# Shaping an antibody against CheZ

A tyrosine stands out from a helix of the chemotaxis protein CheZ from Methylocella, on a face that also carries several charged side chains. The starting antibody Fv meets it with both its heavy and light chains. All structures and binding effects here are computed estimates that only experiments could confirm.

Target sequence, possibly a single domain: MTAHSKPDAGSLHAPMADVLDRVAYELSQLSGSLSHVETLVGPLILKAARRDAQLVRQIQDLDHIRQKMQALADFLAALALGAPDQCRVDAIAAARLINLADLAARLTFSDADKAARQGEWGDCELF

Starting Fv: VH: EVQLVESGGGLVQPGGSLRLSCAASGFTISTREMHWVRQAPGKGLEWVAAIDVYDGSTYYADSVKGRFTISADTSKNTAYLQMNSLRAEDTAVYYCSRLRVAAGFVVWGQGTLVTVSS VL: DIQMTQSPSSLSASVGDRVTITCRASQDVNNFLAWYQQKPGKAPKLLIYSASNLLSGVPSRFSGSRSGTDFTLTISSLQPEDFATYYCQQSFNYPYTFGQGTKVEIK

Folding the sequences together gives this model.
């Protein structure tokens, strides 16, 4: 019988599965935002640059970055789905490395940016 | 292992109240989003309410806003749905579920039937 | 609110058939689209998340795809245990919304 089959006073740490899930969500949102930027900007750059081969290659590199970002999101989501709930990490300490307050809040389960995560503020609501 | 069990359903008259419970086992709800989804007999799924248990933020479908209140008690590892001013159209099986924001509703209870009838 | 329009509402098929179910979002939901299977008297069960990713333990005969706001669930060779109702669901914006469902019945 192991001494650590139950949660203890260290419950201030977040489940690793929940942290991985939140990071996967953020990366998927970034992938979608990058795809939107590519849709708006790519044709304009190609038209203005008269099909400069280096500029075309740079746009293709952007798509590869987006694809990698989505692949990492998918990987982290799968890890989160399989991670045991007993495995806990100090998300607050890790979030101190993040200079973007809204992102740090979302990764530490603050409610400050719930509306932004859902897209509601940018899609259909007045400011 | 990982389980959600709903309770508190039953027969109630229009205008009445019920409180549903969703007891979780095999995981703690303290950092999770807990949701209620309902299904009227012979109909599809309808999202009802959500609580982010960590910070207490709540969200409601327009059809239940002002009448239903979602809450959680982390010491009992249980989420609740207080349903007031019940109407016939609230008749449904009520499921609770745990959301993974990067995936979806990954854990569901078996549901509890609420019947609103004269 | 984002409306999810699912078609067909029902279909009849034989074991071994290829089945395709479509779901259209009324506005962009990015990849935040999930597919669920529900059998009579049971809770829904997640099959596919992020439009195309199979949940662990889901048979490989299930697949999902996306083209813009159009999403497709495909069962490549229908099995007896696949007769159920299928729902799509977006998790991009509150309120989260489901398609109206597609009942897959034995022919």
């Amino acid at each position: 019988m192991t001494a650590h089959s139950k949660p203890d006073a260290g419950s201030l740490h977040a489940p690793m599965a929940d942290v991985l899930d939140r990071v996967a969500y953020e990366l998927s949102q970034l992938s979608g935002s990058l795809s939107h930027v590519e849709t708006l900007v790519g044709p304009l750059i190609l038209k203005a640059a008269r099909r400069d081969a280096q500029l075309v290659r740079q746009i293709q590199d952007l798509d590869h970055i987006r694809q990698k970002m989505q692949a990492l999101a998918d990987f982290l989501a799968a890890l989160a789905l399989g991670a045991p709930d007993q495995c806990r990490v100090d998300a607050i300490a890790a979030a101190r490395l993040i200079n973007l307050a809204d992102l740090a809040a979302r990764l530490t389960f603050s409610d400050a940016d719930k509306a932004a995560r859902q897209g509601e503020w940018g899609d259909c609501e007045l400011f | 292992e990982v389980q959600l069990v709903e309770s508190g359903g039953g027969l109630v008259q229009p205008g009445g109240s019920l409180r549903l419970s969703c007891a979780a086992s095999g995981f703690t709800i303290s950092t999770r989003e807990m949701h209620w989804v309902r299904q009227a007999p012979g109909k599809g799924l309808e999202w009802v309410a959500a609580i982010d248990v960590y910070d207490g933020s709540t969200y409601y479908a327009d059809s239940v806003k002002g009448r239903f209140t979602i809450s959680a008690d982390t010491s009992k590892n249980t989420a609740y749905l207080q349903m007031n001013s019940l109407r016939a159209e609230d008749t449904a099986v009520y499921y609770c579920s745990r959301l993974r924001v990067a995936a979806g509703f990954v854990v569901w209870g078996q549901g509890t039937l609420v019947t609103v009838s004269s | 609110d984002i409306q999810m329009t699912q078609s067909p509402s029902s279909l009849s098929a034989s074991v071994g058939d290829r089945v395709t179910i479509t779901c259209r979002a009324s506005q962009d939901v990015n990849n935040f689209l999930a597919w669920y299977q529900q059998k009579p008297g049971k809770a829904p069960k997640l099959l596919i998340y992020s439009a195309s990713n199979l949940l662990s333990g889901v048979p490989s005969r299930f697949s999902g795809s996306r083209s813009g706001t159009d999403f497709t669930l495909t069962i490549s060779s229908l099995q007896p245990e696949d007769f159920a109702t299928y729902y799509c669901q977006q998790s991009f914006n509150y309120p989260y919304t489901f398609g109206q469902g597609t009942k897959v019945e034995i022919k």

Antibody residues carry the prefix H: for heavy or L: for light, and target residues have none. Numbering runs sequentially along each chain, without an antibody numbering scheme. Each design is made from, and compared with, the best so far, called the working design.

## The heavy chain and the helical face

Design 1. Would H:V101S, in CDR-H3, leave the antibody binding CheZ any differently from the starting design?

Result: No, predicted binding is essentially the same. H:V101 packs against D21, R22 and Y25 and makes a backbone hydrogen bond to D21. Serine keeps that bond and the Y25 contact but gives up the other packing, and the pose shifts, taking H:V106 off L81. The retained contacts may be enough, since a backbone bond needs no particular side chain. The starting design remains the working design.

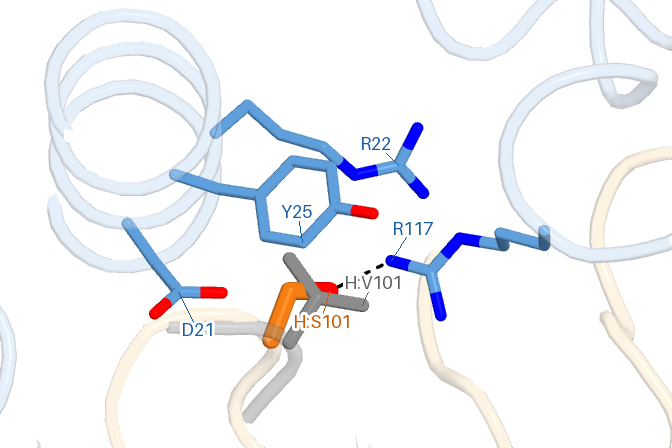
H:V101S with D21, R22, Y25 and R117, showing the old side chain in gray, the new one in orange and target residues in blue. Each close-up shows one of several predicted models, with close polar atoms joined by dashes; the discussion ignores those that don't recur across predictions.

Design 2. After H:Y59K in CDR-H2 and H:A103L in CDR-H3, does predicted binding go down?

Result: Yes, it falls sharply. Beforehand, H:Y59 has no steady target contact and H:A103 only grazes D21 and L81. The variant yields no reliable pose, so its contacts cannot be read. Leucine may be too bulky for the alanine's space, but neither mutation is tested alone. Both are dropped.

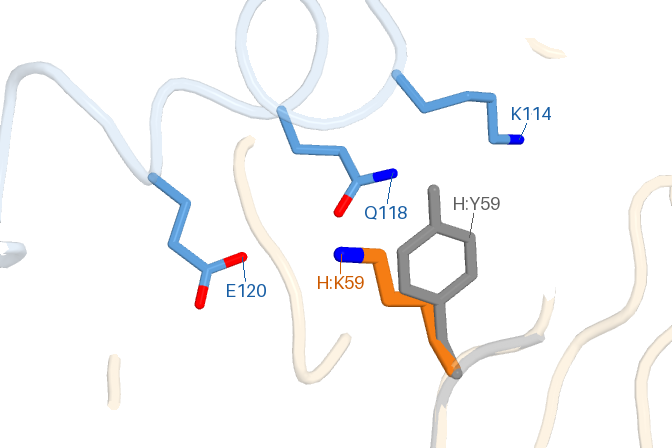
H:Y59K, with the variant laid onto the earlier design's pose, near K114, Q118 and E120.

Design 3. Relative to the working design, is the H:V101L variant predicted to be a tighter or a looser binder?

Result: Tighter. Leucine keeps the backbone bond to D21 and the packing on R22 and Y25, while direct packing on D21 goes. The pose shifts and H:A102 leaves Y25. Serine and valine perform alike here, so the benefit may come from leucine's longer reach over the tyrosine ring and the arginine's hydrocarbon stem. H:V101L joins the working design.

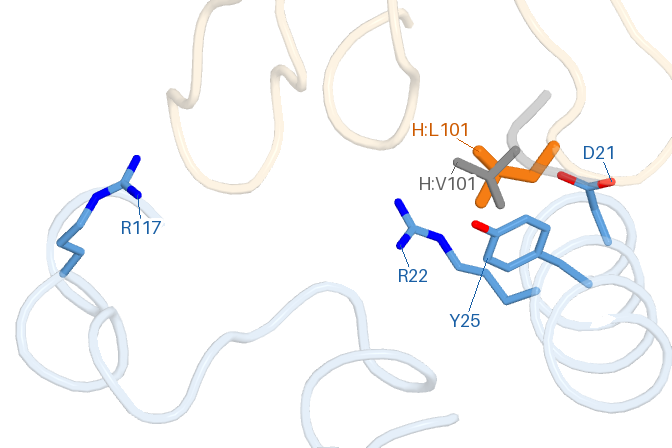
H:V101L with D21, R22, Y25 and R117.

Design 4. Would H:R32F, in CDR-H1, change how strongly the antibody is predicted to bind?

Result: Yes, it is predicted to bind more weakly. H:R32 packs on D18 and forms salt bridges with D18 and D85. Phenylalanine only brushes these aspartates, and the pose moves. A rigid, bulky ring that offers nothing to nearby carboxylates is plausibly a poor fit. The mutation is dropped.

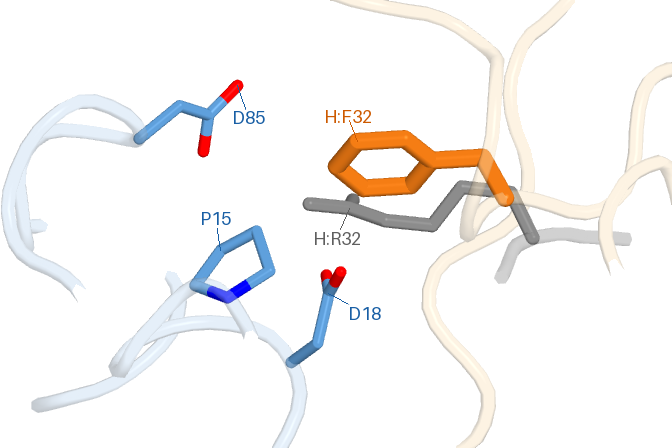
H:R32F with P15, D18 and D85.

## The light-chain side

Design 5. With L:S50R in CDR-L2, does predicted binding go down?

Result: No, it stays level. The serine hardly reaches D74, whereas arginine forms a salt bridge with it, hydrogen bonds to S28 and packs on A73. The cost of ordering a long side chain and stripping water from its charge may cancel these gains. The working design is unchanged.

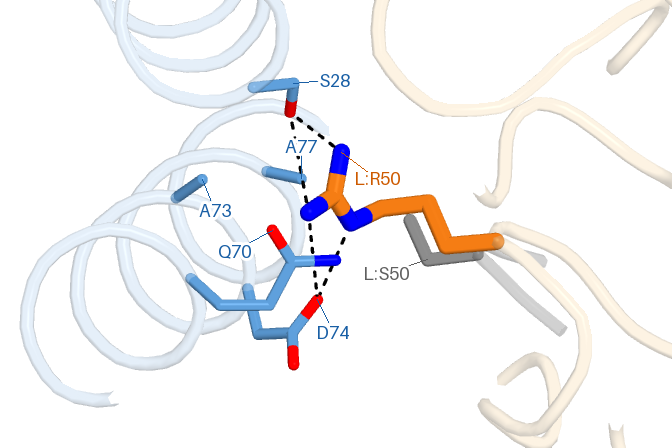
L:S50R with S28, Q70, A73, D74 and A77.

Design 6. Is a variant with L:N53D and L:L55M, both in CDR-L2, a tighter or a looser predicted binder than the working design?

Result: Looser. L:N53 hydrogen bonds to D74, and the aspartate replacing it puts a negative charge beside that same carboxylate. Methionine packs on L81 as leucine does, and the pose shifts. Charge repulsion is the likelier cause, although the pair does not isolate it. Neither mutation is kept.

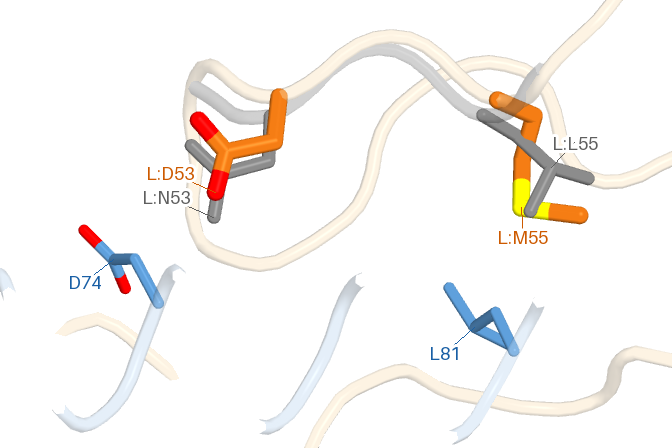
L:N53D and L:L55M with D74 and L81.

Design 7. Would the reversion H:L101V, together with L:N30Y in CDR-L1, make any difference to predicted binding?

Result: Yes, it becomes weaker. Valine keeps the backbone bond and Y25 contact but packs on D21 instead of R22. L:N30 gives up a hydrogen bond to the S28 backbone, and the tyrosine lies against G32, S35 and H36. In the shifted pose, H:Y54 bonds to the F109 backbone, H:A102 returns to Y25 and L:N31 meets Q70. The decline agrees with the preference for leucine in design 3, but the tyrosine's own effect is unresolved. Both mutations are dropped.

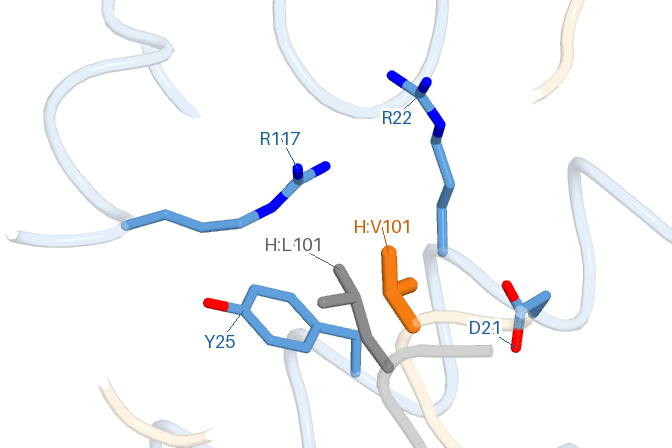
H:L101V with D21, R22, Y25 and R117.

## The heavy chain and the target's loops

Design 8. Do H:S30K in CDR-H1 and H:R98K in CDR-H3 lower predicted binding?

Result: No, it holds about steady. H:S30 has no lasting target contact, and its replacement only skims S11. H:R98 forms a salt bridge with D85 that the shorter lysine does not reproduce. That bridge seems dispensable here, unless the other mutation compensates for it. The working design stays as it is.

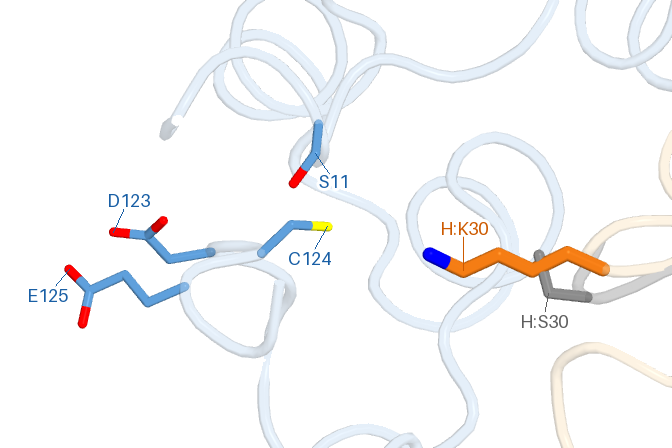
H:S30K with S11, D123, C124 and E125.

Design 9. Compared with the working design, is a variant carrying H:D52N in CDR-H2 and L:S50G in CDR-L2 expected to bind more tightly or more loosely?

Result: More tightly. H:D52, salt-bridged to R22 at the start, by now has only a faint contact with it. In a shifted pose, asparagine packs on D111 and hydrogen bonds to both D111 and the F109 backbone. Its neutral amide can donate hydrogen bonds where an aspartate would face repulsion. The light-chain glycine simply loses serine's marginal contact with D74. The contacts point toward the asparagine, but the gain belongs to the pair, and both are carried forward.

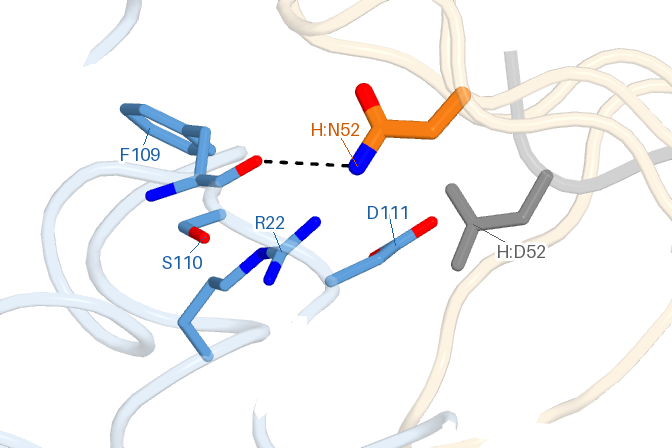
H:D52N with R22, F109, S110 and D111.

Design 10. Would H:R32A leave the antibody binding any differently from the working design?

Result: Yes, it is predicted to bind more strongly. The salt bridges to D18 and D85 disappear, and alanine just grazes D18. Elsewhere, H:T28 gains a backbone hydrogen bond to D85, H:T58 gains one to K114, and H:Y59 packs on R117. Phenylalanine also removes the charge yet fares worse, albeit in an earlier background, so the useful feature is probably small size, which may let neighboring residues settle onto the target. H:R32A is kept.

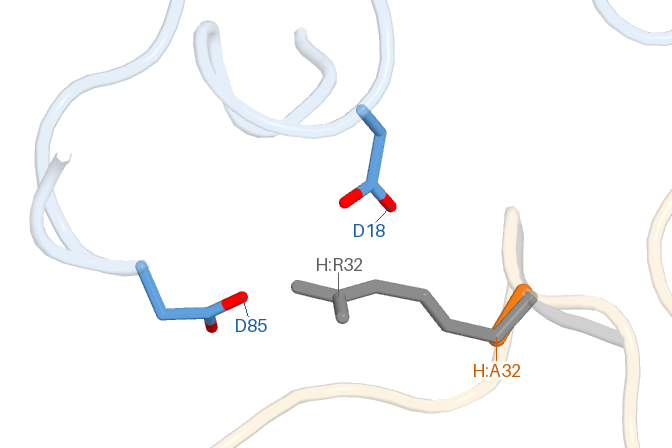
H:R32A with D18 and D85.

Design 11. After H:Y54W in CDR-H2, does predicted binding go down?

Result: Yes, it does. Tyrosine packs on L12 and F109, while tryptophan keeps F109 but trades L12 for R22. H:N52 loses its hydrogen bonds to D111 and the F109 backbone. An unfavorable approach of H:E33 to D111 also goes, apparently without making up the loss. The larger ring seems to disturb its neighbor's bonding, and the tyrosine stays.

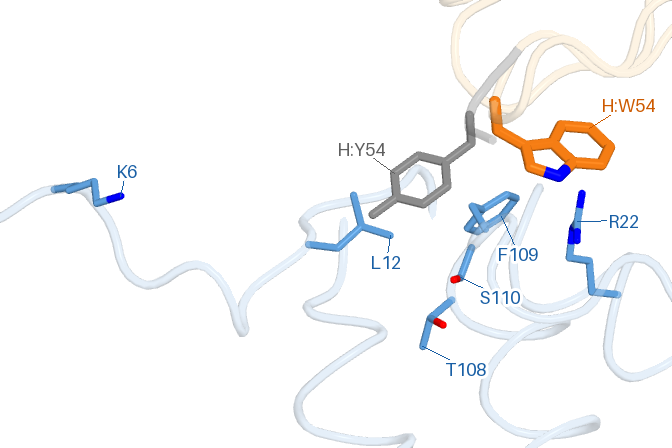
H:Y54W with K6, L12, R22, T108, F109 and S110.

## Around the edges of the interface

Design 12. Relative to the working design, is the L:N93Q variant, altered in CDR-L3, a tighter or a looser predicted binder?

Result: Neither; the two are about equal. Both amides rest against Q118 and G119, so the extra methylene appears to find nothing new. The asparagine is retained.

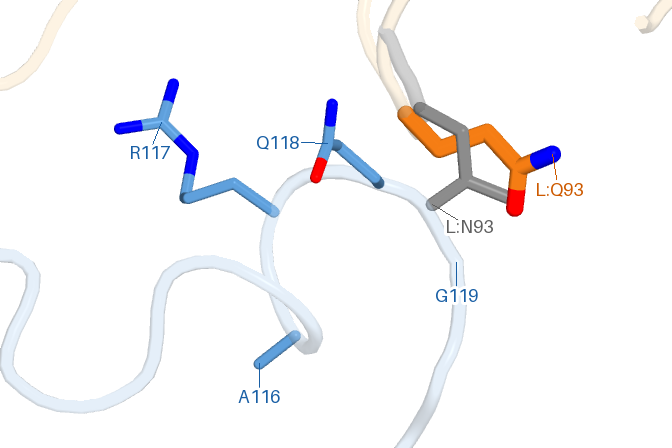
L:N93Q with A116, R117, Q118 and G119.

Design 13. Would the framework mutation L:Y49W alter predicted binding?

Result: No, not appreciably. Tyrosine packs on L81, and tryptophan extends that contact along the helix to D74, A77 and A78. However, L:L55 loses its own contact with L81, so the larger ring may only be exchanging one patch of packing for another. The mutation is not adopted.

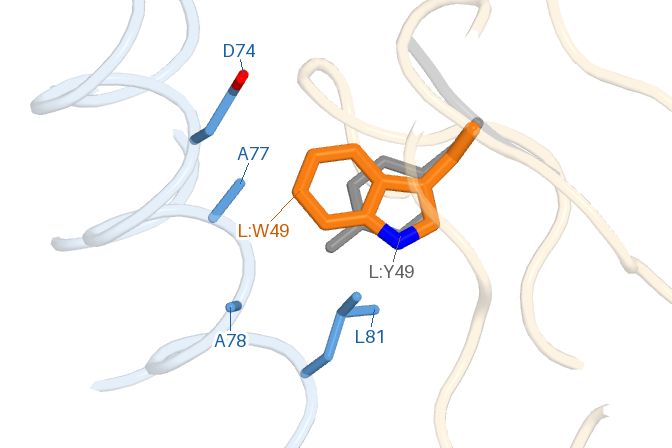
L:Y49W with D74, A77, A78 and L81.

Design 14. Does H:V53P, in CDR-H2, bring predicted binding down?

Result: Yes, by a large margin. Neither valine nor proline makes steady contact with the target, so any effect is indirect. The pose shifts: H:T28 loses its backbone bond to D85, H:T31 moves from D18 and F109 to P15, and H:R98 bridges to D85. Proline restricts the backbone and lacks an amide hydrogen, so it may distort the loop between H:N52 and H:Y54. The valine stays.

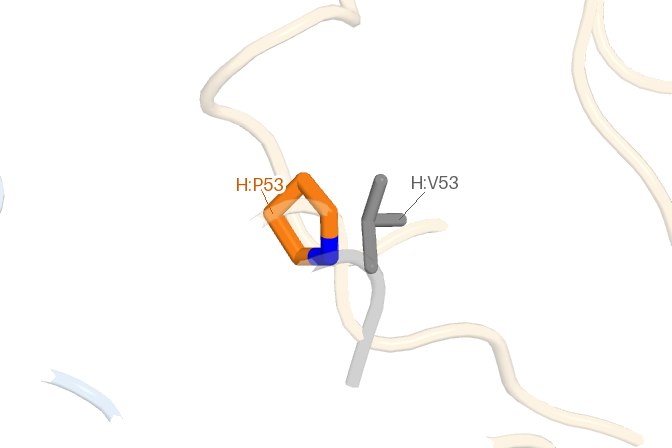
H:V53P, with no target residue close enough to be drawn.

## What the target favors

The best overall is design 10, carrying H:R32A, H:D52N, H:V101L and L:S50G. It has a confidently modelled interface and is predicted to bind far better than the start.

Final Fv: VH: EVQLVESGGGLVQPGGSLRLSCAASGFTISTAEMHWVRQAPGKGLEWVAAINVYDGSTYYADSVKGRFTISADTSKNTAYLQMNSLRAEDTAVYYCSRLRLAAGFVVWGQGTLVTVSS VL: DIQMTQSPSSLSASVGDRVTITCRASQDVNNFLAWYQQKPGKAPKLLIYGASNLLSGVPSRFSGSRSGTDFTLTISSLQPEDFATYYCQQSFNYPYTFGQGTKVEIK

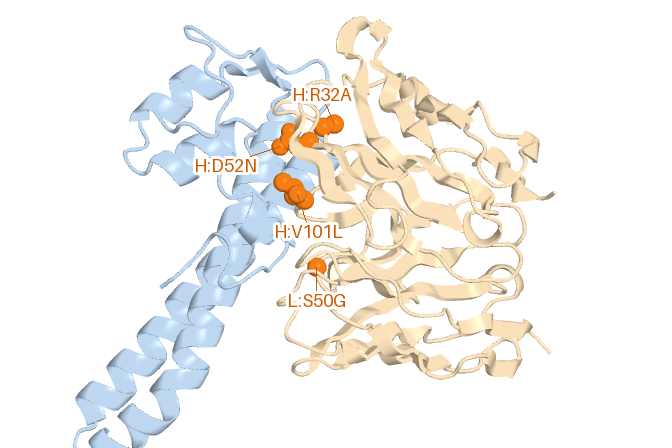
The final complex, with the target in pale blue, the antibody in pale orange and side chains that differ from the start as orange spheres.

On the central helix, the predictions favor leucine at H:101 against R22 and Y25, with backbone bonds from H:101 and H:102 to D21. In the final model, L:F32 also covers Y25, H:R98 and H:R100 pair with D18, and L:Y49, L:L55, H:A103 and H:V106 gather around L81.

Along the loop from F109 to D111, they favor tyrosine at H:54 and a neutral amide at H:52, the latter tested only alongside glycine at L:50. A small side chain is preferred at H:32, and the neutral L:N53 appears to suit D74.

They disfavor a bulky ring at H:32, tryptophan at H:54, proline at H:53, the combination of H:Y59K and H:A103L, and probably a negative charge facing D74. Larger side chains at L:49, L:50 and L:93 bring no predicted gain, even where they add contacts.